The site on this target, a YgiT-type zinc finger domain protein from Pseudomonadota, poses a mixed chemical problem. Hydrophobic side chains lie among charged residues, loop cysteines and exposed strand backbone, so a binder has to cover nonpolar surface without stranding the polar groups beside it.

The target sequence: MQKCEICGGREFRQEEVDDVFRVGSRYVLVEHIPATVCVQCGERSFDAATAESLRKRLNEGEQRSARKVELEVFAY

The starting binder, a 115-residue nanobody: EVQLVESGGGLVQTGDSLRLSCAASGSVFSLLAYAWFRQAPGKQRELVARVASDDKTYYADFAKVRFTISRDTAKQTVYLQMSSLRPEDTAVYYCAVKVGFERYWGQGTQVTVSS

Backbone model:
């Protein structure tokens, strides 16, 4: 029986998640990623095919259909 | 680069409360999920609590009643409020963040609970 690597929980759900990846000096938000999510602790995991696709697409540089958002940063 | 600095640990008595702080650096604090883990001597590191980017929280069974995770985006700080502390809570407590496929850890802060 599969156990969560983080908390040992045995219940999981399949869902699409949004997650943030670091590519060089940039942060990239990827939406709607198929994931297995531990019900107990919320740990997300991606199967091998999904992980490989993410690594490949992120390493290909800027996506043509990607949109950008700006984050304002200021010190008080 | 994401850096995490824990503080707030110390020596306390059974039944005391203690609040741990984790100062996070980085431009995307509000987009990331943070967690507290702990490791007692001779034991494996274990999850205590997690707060997701949407502020949903998760707790290990031992923590569900006595501990509360929260965060303050303006201060870029994650907290672990611990109450009704017991000697078995003695451990080094670590703040952690996951970015993509990688998990990053702070240096840890020692919590010691005496009888």
């Amino acid at each position: 029986m599969q156990k969560c690597e983080i908390c040992g929980g045995r219940e999981f759900r399949q869902e699409e998640v949004d997650d943030v990846f670091r590519v060089g000096s940039r942060y990239v938000l990827v939406e709607h990623i198929p994931a297995t999510v531990c019900v107990q602790c919320g740990e997300r995991s991606f199967d091998a095919a999904t992980a490989e696709s993410l690594r490949k697409r992120l390493n290909e540089g800027e996506q043509r259909s990607a949109r950008k958002v700006e984050l304002e940063v200021f010190a008080y | 680069e994401v850096q995490l600095v824990e503080s707030g640990g110390g020596l306390v008595q059974t039944g005391d409360s203690l609040r741990l702080s984790c100062a996070a650096s980085g431009s995307v604090f509000s987009l990331l999920a943070y967690a507290w883990f702990r490791q007692a001597p001779g034991k494996q590191r274990e999850l205590v609590a997690r707060v997701a980017s949407d502020d949903k929280t998760y707790y290990a069974d031992f923590a569900k009643v006595r501990f509360t995770i929260s965060r303050d985006t303006a201060k870029q700080t994650v907290y672990l409020q611990m109450s009704s502390l017991r000697p078995e809570d003695t451990a080094v407590y670590y703040c952690a963040v996951k970015v993509g496929f990688e998990r990053y850890w702070g240096q840890g802060t020692q919590v010691t609970v005496s009888s």

Residues are numbered sequentially along each chain, not by an antibody scheme. All structures were modelled, and whether an edit strengthened, weakened or maintained binding was decided by computation, not measurement. Each trial began from the parent sequence, the best design up to that point, and every edited residue belongs to the binder.

Trial 1 changed Leu32 to Ile, Arg50 to Lys, Tyr58 to Leu and Val99 to Leu. On the target, Leu32 had touched Val20, Arg50 had bonded to Glu43 and the Cys41 backbone, Tyr58 had covered Cys41 and Gly42, and Val99 had met Phe21 and Tyr27. The variant was a poorer predicted binder. It could not be placed reliably, so no single edit could be blamed.

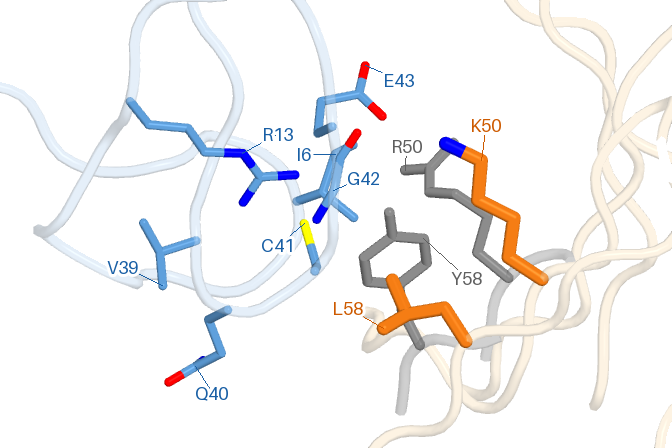
Tyr58 to Leu and Arg50 to Lys near target Cys41, Gly42 and Glu43, with old side chains gray, new ones orange and target residues blue. In every panel, a dashed line is a polar contact in that particular model; only those that persist from model to model count as bonds in the text.

Trial 2 changed Phe101 to Met in CDR3, where the ring had rested on target Phe21, Phe46, Ala51, Leu54 and Arg55. Predicted binding was essentially unchanged, and the parent sequence stayed. Methionine kept the first three contacts, suggesting that a flexible hydrophobic chain could stand in for the ring.

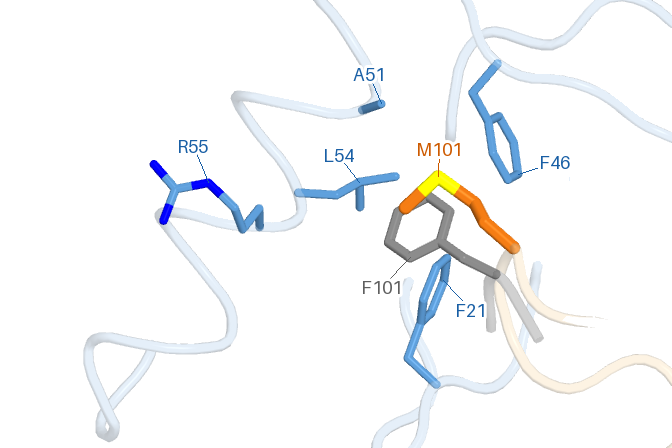
Phe101 to Met among target Phe21, Phe46, Ala51 and Leu54.

Trial 3 changed Ser53 to Asn, at a CDR2 position with no lasting target contact. The edit was expected to help and entered the parent sequence. Asparagine hydrogen-bonded to target Arg44 and the Asp18 backbone, probably because its longer amide, both donor and acceptor, reached partners that serine could not. Binder Tyr58 also gained a hydrogen bond to target Arg13.

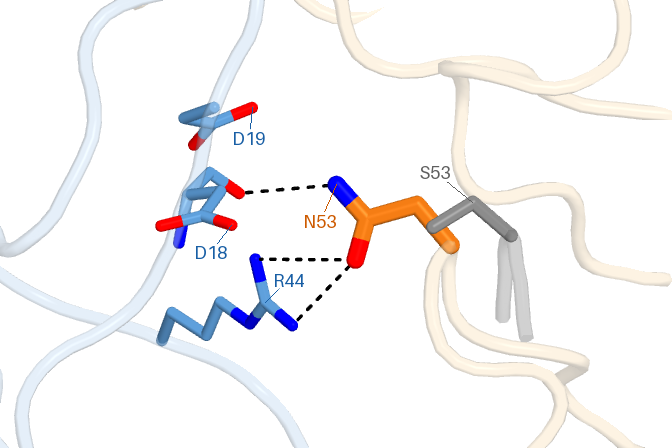
Ser53 to Asn beside target Asp18, Asp19 and Arg44.

Trial 4 combined Ser27 to Asp, Leu31 to Tyr, Tyr58 to Phe and Val99 to Ile. Ser27 had grazed target Tyr27 and Leu71, Leu31 had touched Val20, Tyr58 had contacted Arg13, Cys41 and Gly42, and Val99 had met Phe21 and Tyr27. Together the edits were expected to hurt. Tyr31 added target Leu71, but Phe58 lacked the hydroxyl that had bonded to Arg13, and Ile99 lost Phe21. Either loss may have contributed.

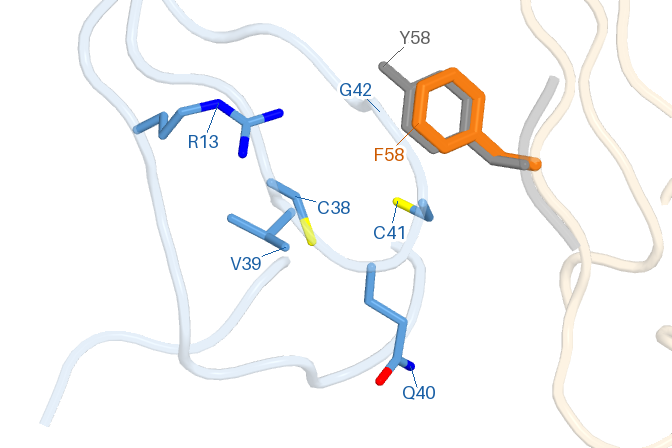
Tyr58 to Phe near target Arg13, Cys41 and Gly42.

Trial 5 changed Leu31 to Tyr, Asn53 to Arg, Tyr59 to Leu and Gly100 to Ser. Leu31 and Gly100 had met target Val20, the glycine through a backbone hydrogen bond, while Asn53 had bonded to Asp18 and Arg44 and Tyr59 had brushed Gln40. A poorer predicted binder resulted. Ser100 bonded to the target's Arg22 backbone instead, Arg53 lost both hydrogen bonds, and binder Arg50 sat close to target Arg44. Crowded positive charge was one possible cost.

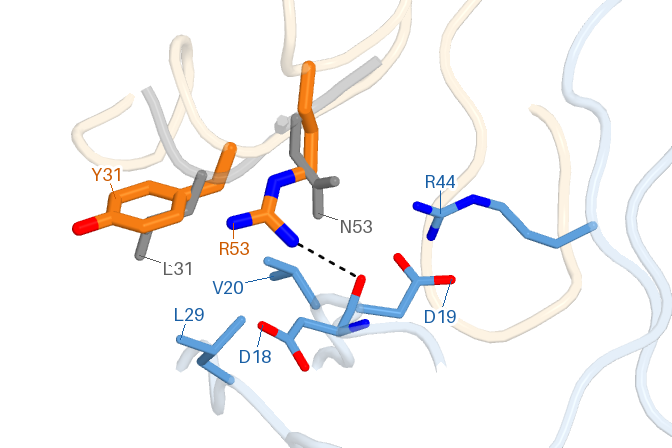
Asn53 to Arg and Leu31 to Tyr near target Asp18, Val20 and Arg44.

Trial 6 paired Leu32 to Phe with Phe101 to Leu. Leu32 had lain against target Val20, and Phe101 against Phe21, Ala51, Leu54 and Arg55. The pair was expected to hurt severely, and no dependable binding arrangement emerged. Since position 101 had already tolerated methionine, suspicion fell more on the ring at 32.

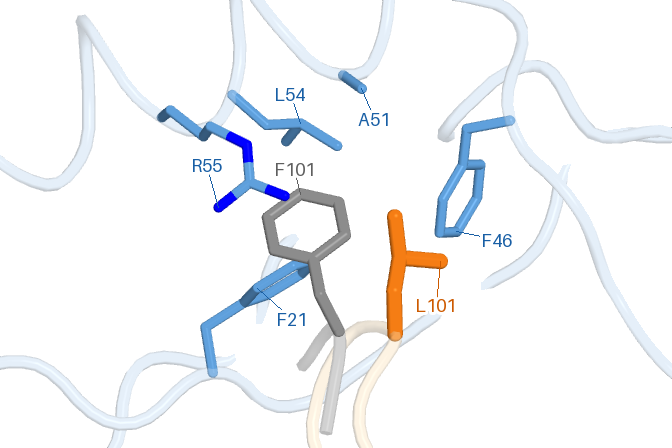
Phe101 to Leu, overlaid on the parent pose, with target Phe21, Phe46 and Leu54.

Trial 7 changed Leu31 to Trp and Lys98 to Leu. Leu31 had touched target Val20, while Lys98 in CDR3 had formed a salt bridge with Glu43 and a hydrogen bond to the Arg44 backbone. This was a much poorer predicted binder. Tryptophan added target Leu29, but Leu98 only skimmed Glu43. Removing an amine that served two polar partners was the likelier cause, though it was not tested alone.

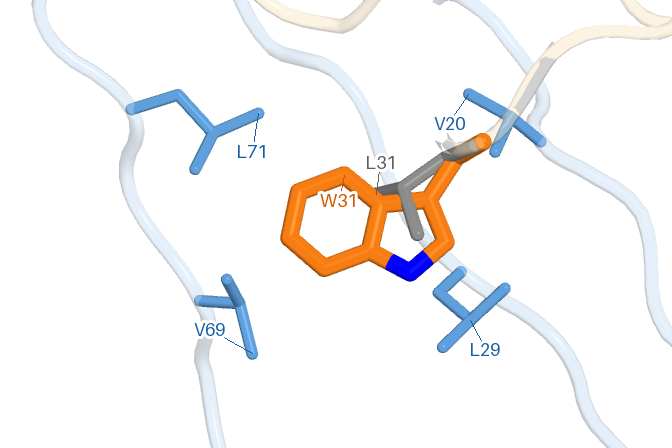
Leu31 to Trp near target Val20, Leu29 and Leu71.

Trial 8 changed only Leu32 to Tyr, at the CDR1 contact with target Val20. The edit was expected to hurt badly, and the model found no convincing pose. Isoleucine and phenylalanine here had also appeared in variants that could not be placed, suggesting that leucine's particular shape mattered, either against the target or in supporting the binder's loops.

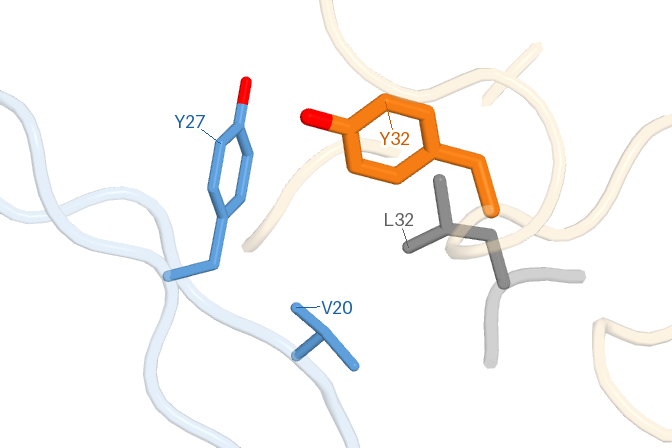
Leu32 to Tyr near target Val20 and Tyr27.

Trial 9 made two CDR3 edits, Phe101 to Leu and Arg103 to Tyr. Phe101 had occupied the hydrophobic patch around target Phe21, and Arg103 had formed a salt bridge with Glu43. Predicted binding held level, and neither edit was kept. Leu101 touched only target Phe46, while Tyr103 leaned on Glu43 and hydrogen-bonded to it. A neutral donor apparently could replace this charge, and leucine's tolerance at 101 pointed again to Phe32 in trial 6.

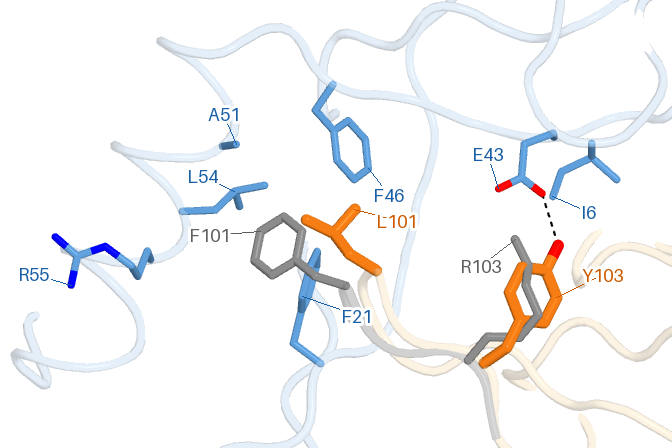
Phe101 to Leu and Arg103 to Tyr with target Phe21, Glu43 and Phe46.

Trial 10 combined Gly26 to Val with Phe101 to Met. Gly26 in CDR1 had made no regular contact, and Phe101 had touched target Phe21, Ala51, Leu54 and Arg55. The result was a better predicted binder and became the parent sequence. Val26 settled against target Tyr27, Met101 met Phe21, Phe46 and Ala51, and binder Asn53 traded its bond to Asp18 for one to Asp19. Methionine alone had been neutral on an earlier parent, so the valine's new nonpolar contact was the likelier source of the gain.

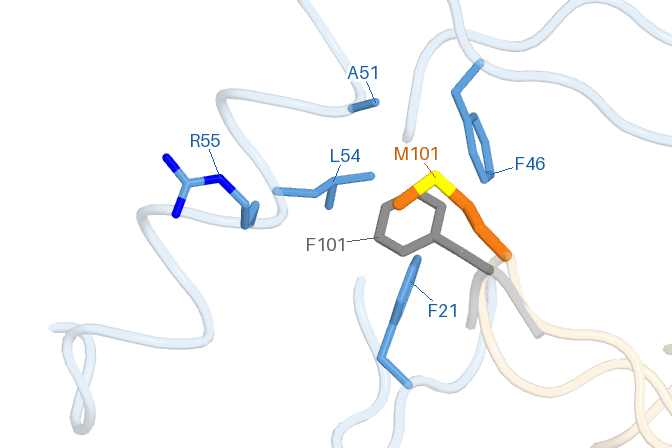
Phe101 to Met within reach of target Phe21, Phe46 and Ala51.

Trial 11 changed Lys56 to Ser in CDR2, where the lysine had sat near the like charge of target Arg13. The variant was a comparable predicted binder and was not adopted. Serine made no stable contact. The repulsion may have been weak, or its relief offset by shifts in neighbouring contacts.

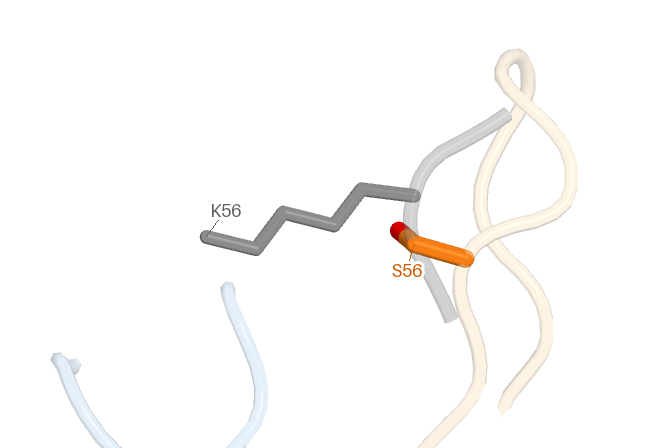
Lys56 to Ser, with no target residue close enough to be drawn.

Trial 12 joined Tyr58 to Phe with Gly100 to Ser. Tyr58 had covered target Cys41 and Gly42, and Gly100 had paired backbone to backbone with Val20. The combination was expected to hurt. Phe58 touched target Cys7, Gln40 and Cys41, and Ser100 kept the Val20 bond while adding Phe21 and the Arg22 backbone. Binder Val99 lost Phe21, perhaps displaced by the serine, but the contacts did not clearly explain the decline.

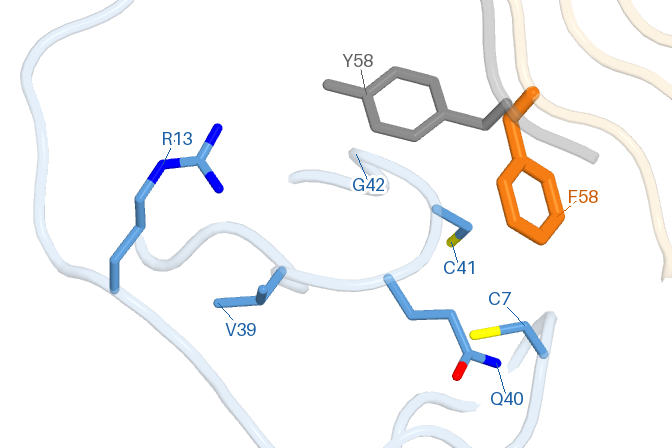
Tyr58 to Phe beside target Cys7, Gln40 and Cys41.

Trial 13 changed Arg50 to Thr in CDR2. The arginine had bonded to the target's Cys41 backbone, lain along Gly42 and Glu43, and formed a salt bridge with Glu43. Threonine gave a poorer predicted binder. It scarcely reached Cys41, presumably being too short, and had no charge to offer the carboxylate.

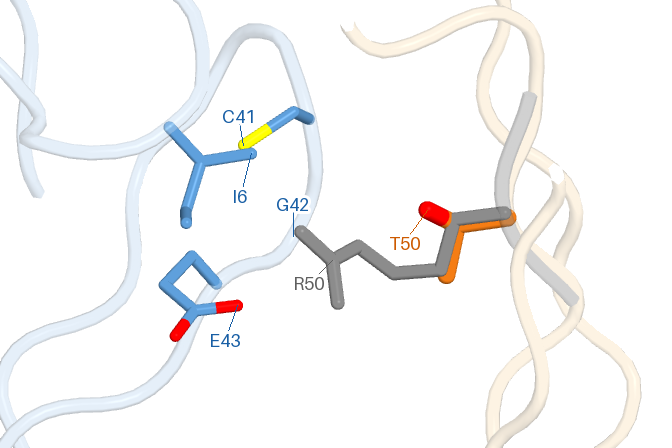
Arg50 to Thr facing target Cys41, Gly42 and Glu43.

Trial 14 changed Phe29 to Ile, Leu31 to Asn, Ala52 to Gly and Val99 to Ile. Phe29 and Ala52 had lacked steady contacts, Leu31 had touched target Val20, and Val99 had met Phe21, Arg22 and Tyr27. The set was expected to help, and all four edits passed into the parent sequence. Ile29 reached target Leu71, Ile99 held Phe21 and Tyr27, and binder Val2 picked up Arg22, while Asn31 and Gly52 stayed out of contact. Better nonpolar packing was plausible, but no edit could be credited individually.

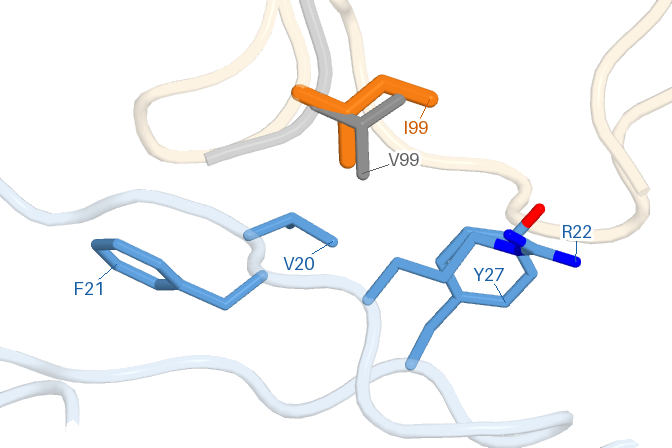
Val99 to Ile near target Phe21, Arg22 and Tyr27.

Trial 15 changed Ile29 to Phe, Ser30 to Ala, Asn53 to Ser and Met101 to Phe. On the target, Ile29 had touched Leu71, Ser30 had grazed Val20, Asn53 had rested on Arg44, and Met101 had met Phe21, Phe46 and Ala51. The variant proved a poorer predicted binder. Positions 29, 30 and 53 all lost contact, which seemingly outweighed the ring's return to target Leu54 and Arg55.

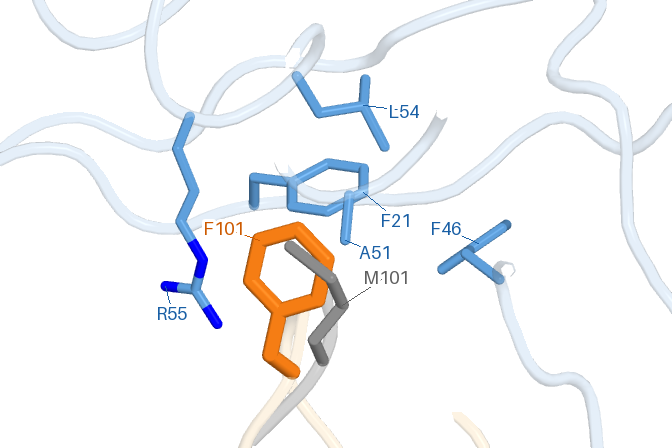
Met101 to Phe among target Phe21, Phe46, Leu54 and Arg55.

Trial 16 changed Val26 to Ile, Val28 to Tyr, Tyr58 to His and Gly100 to Thr. Both valines had pressed on target Tyr27, Tyr58 had covered Cys7, Gln40 and Cys41 with a hydrogen bond to Gln40, and Gly100 had bonded to Val20. These edits were expected to hurt greatly. No trustworthy complex was obtained, so crowding around Tyr27 or at position 100 remained a guess.

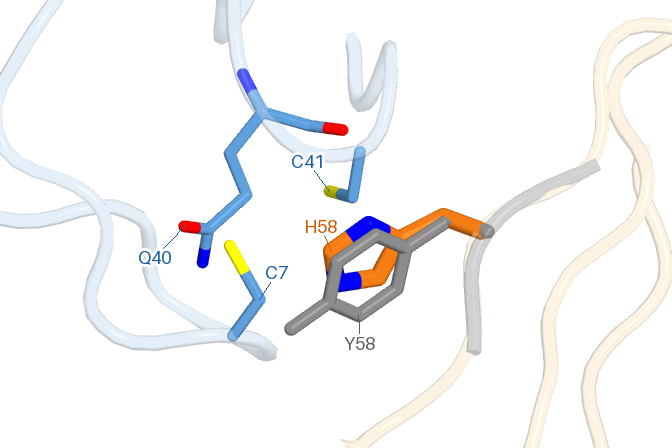
Tyr58 to His, overlaid on the parent pose, with target Cys7, Gln40 and Cys41.

Trial 17 changed Val28 to Ser, Arg50 to Gln, Lys98 to Leu and Arg103 to Tyr. Val28 had touched target Tyr27, and the three basic residues had all formed salt bridges with Glu43. The outcome was a far poorer predicted binder, without a credible pose. Stripping all three positive charges from around the carboxylate was a likely reason, although the valine edit could have contributed.

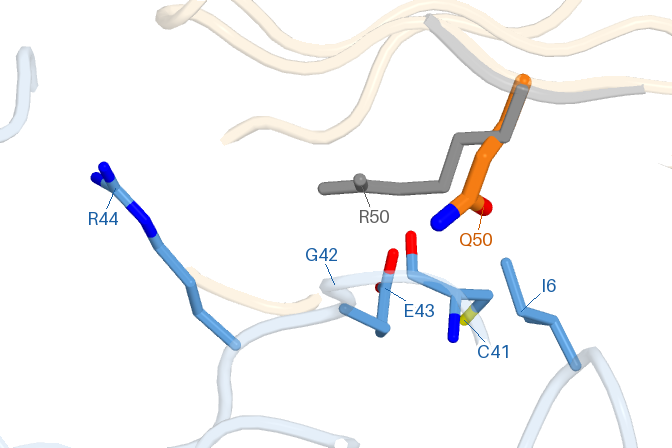
Arg50 to Gln, overlaid on the parent pose, with target Cys41, Gly42 and Glu43.

Trial 18 changed Arg103 to Leu, replacing one salt-bridge partner of target Glu43. This single edit was expected to hurt sharply. Leucine made no persistent contact, and binder Val26 lost target Tyr27. Since tyrosine had been tolerated in trial 9, the position seemed to need a hydrogen-bond donor that reached Glu43, not necessarily a charge.

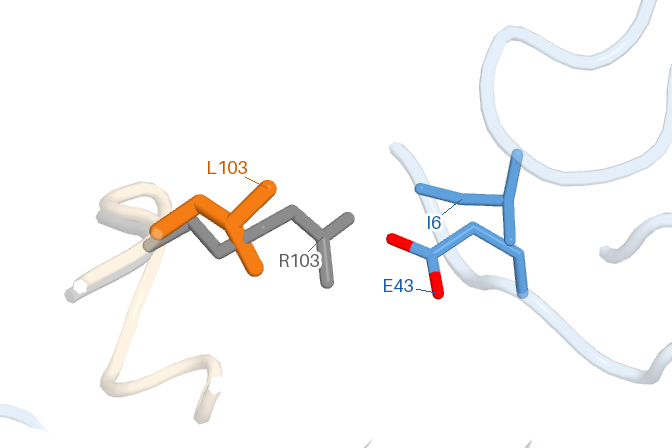
Arg103 to Leu near target Ile6 and Glu43.

The best design was the variant from trial 14, a far better predicted binder than the start, with a confidently modelled interface. It carried Gly26 to Val, Phe29 to Ile, Leu31 to Asn, Ala52 to Gly, Ser53 to Asn, Val99 to Ile and Phe101 to Met.

Its sequence: EVQLVESGGGLVQTGDSLRLSCAASVSVISNLAYAWFRQAPGKQRELVARVGNDDKTYYADFAKVRFTISRDTAKQTVYLQMSSLRPEDTAVYYCAVKIGMERYWGQGTQVTVSS

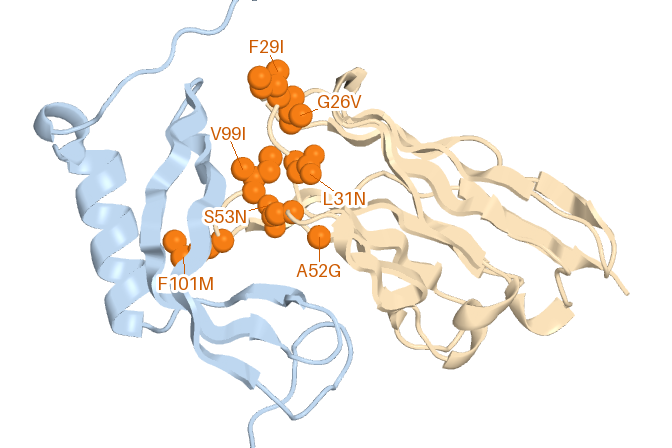
The final complex, with the target pale blue, the binder pale orange and side chains that differ from the start as orange spheres.

The predictions favored surrounding target Glu43 with long polar side chains. Binder Arg50 and Lys98 supplied both charge and hydrogen bonds to nearby target backbone, and position 103 took arginine or, in one paired trial, tyrosine. Asparagine was preferred at binder position 53, beside target Arg44.

On the nonpolar surface, the favored designs used moderately sized aliphatic residues: Val26, Val28 and Ile99 around target Tyr27, and Ile29 against Leu71. Binder position 101 accepted several hydrophobic side chains near target Phe21 and Phe46, while Phe37, Leu47 and Tyr58 covered the target loops bearing Ile6, Cys7 and Cys41.

The predictions argued against short or purely nonpolar residues facing Glu43, and against an aromatic ring in place of binder Leu32, even though that leucine had no steady target contact in the final model. Replacing binder Tyr58 or Gly100, or putting an aromatic residue at 31, also accompanied poorer predicted binding, but only in combination with other edits, so those cautions were less certain.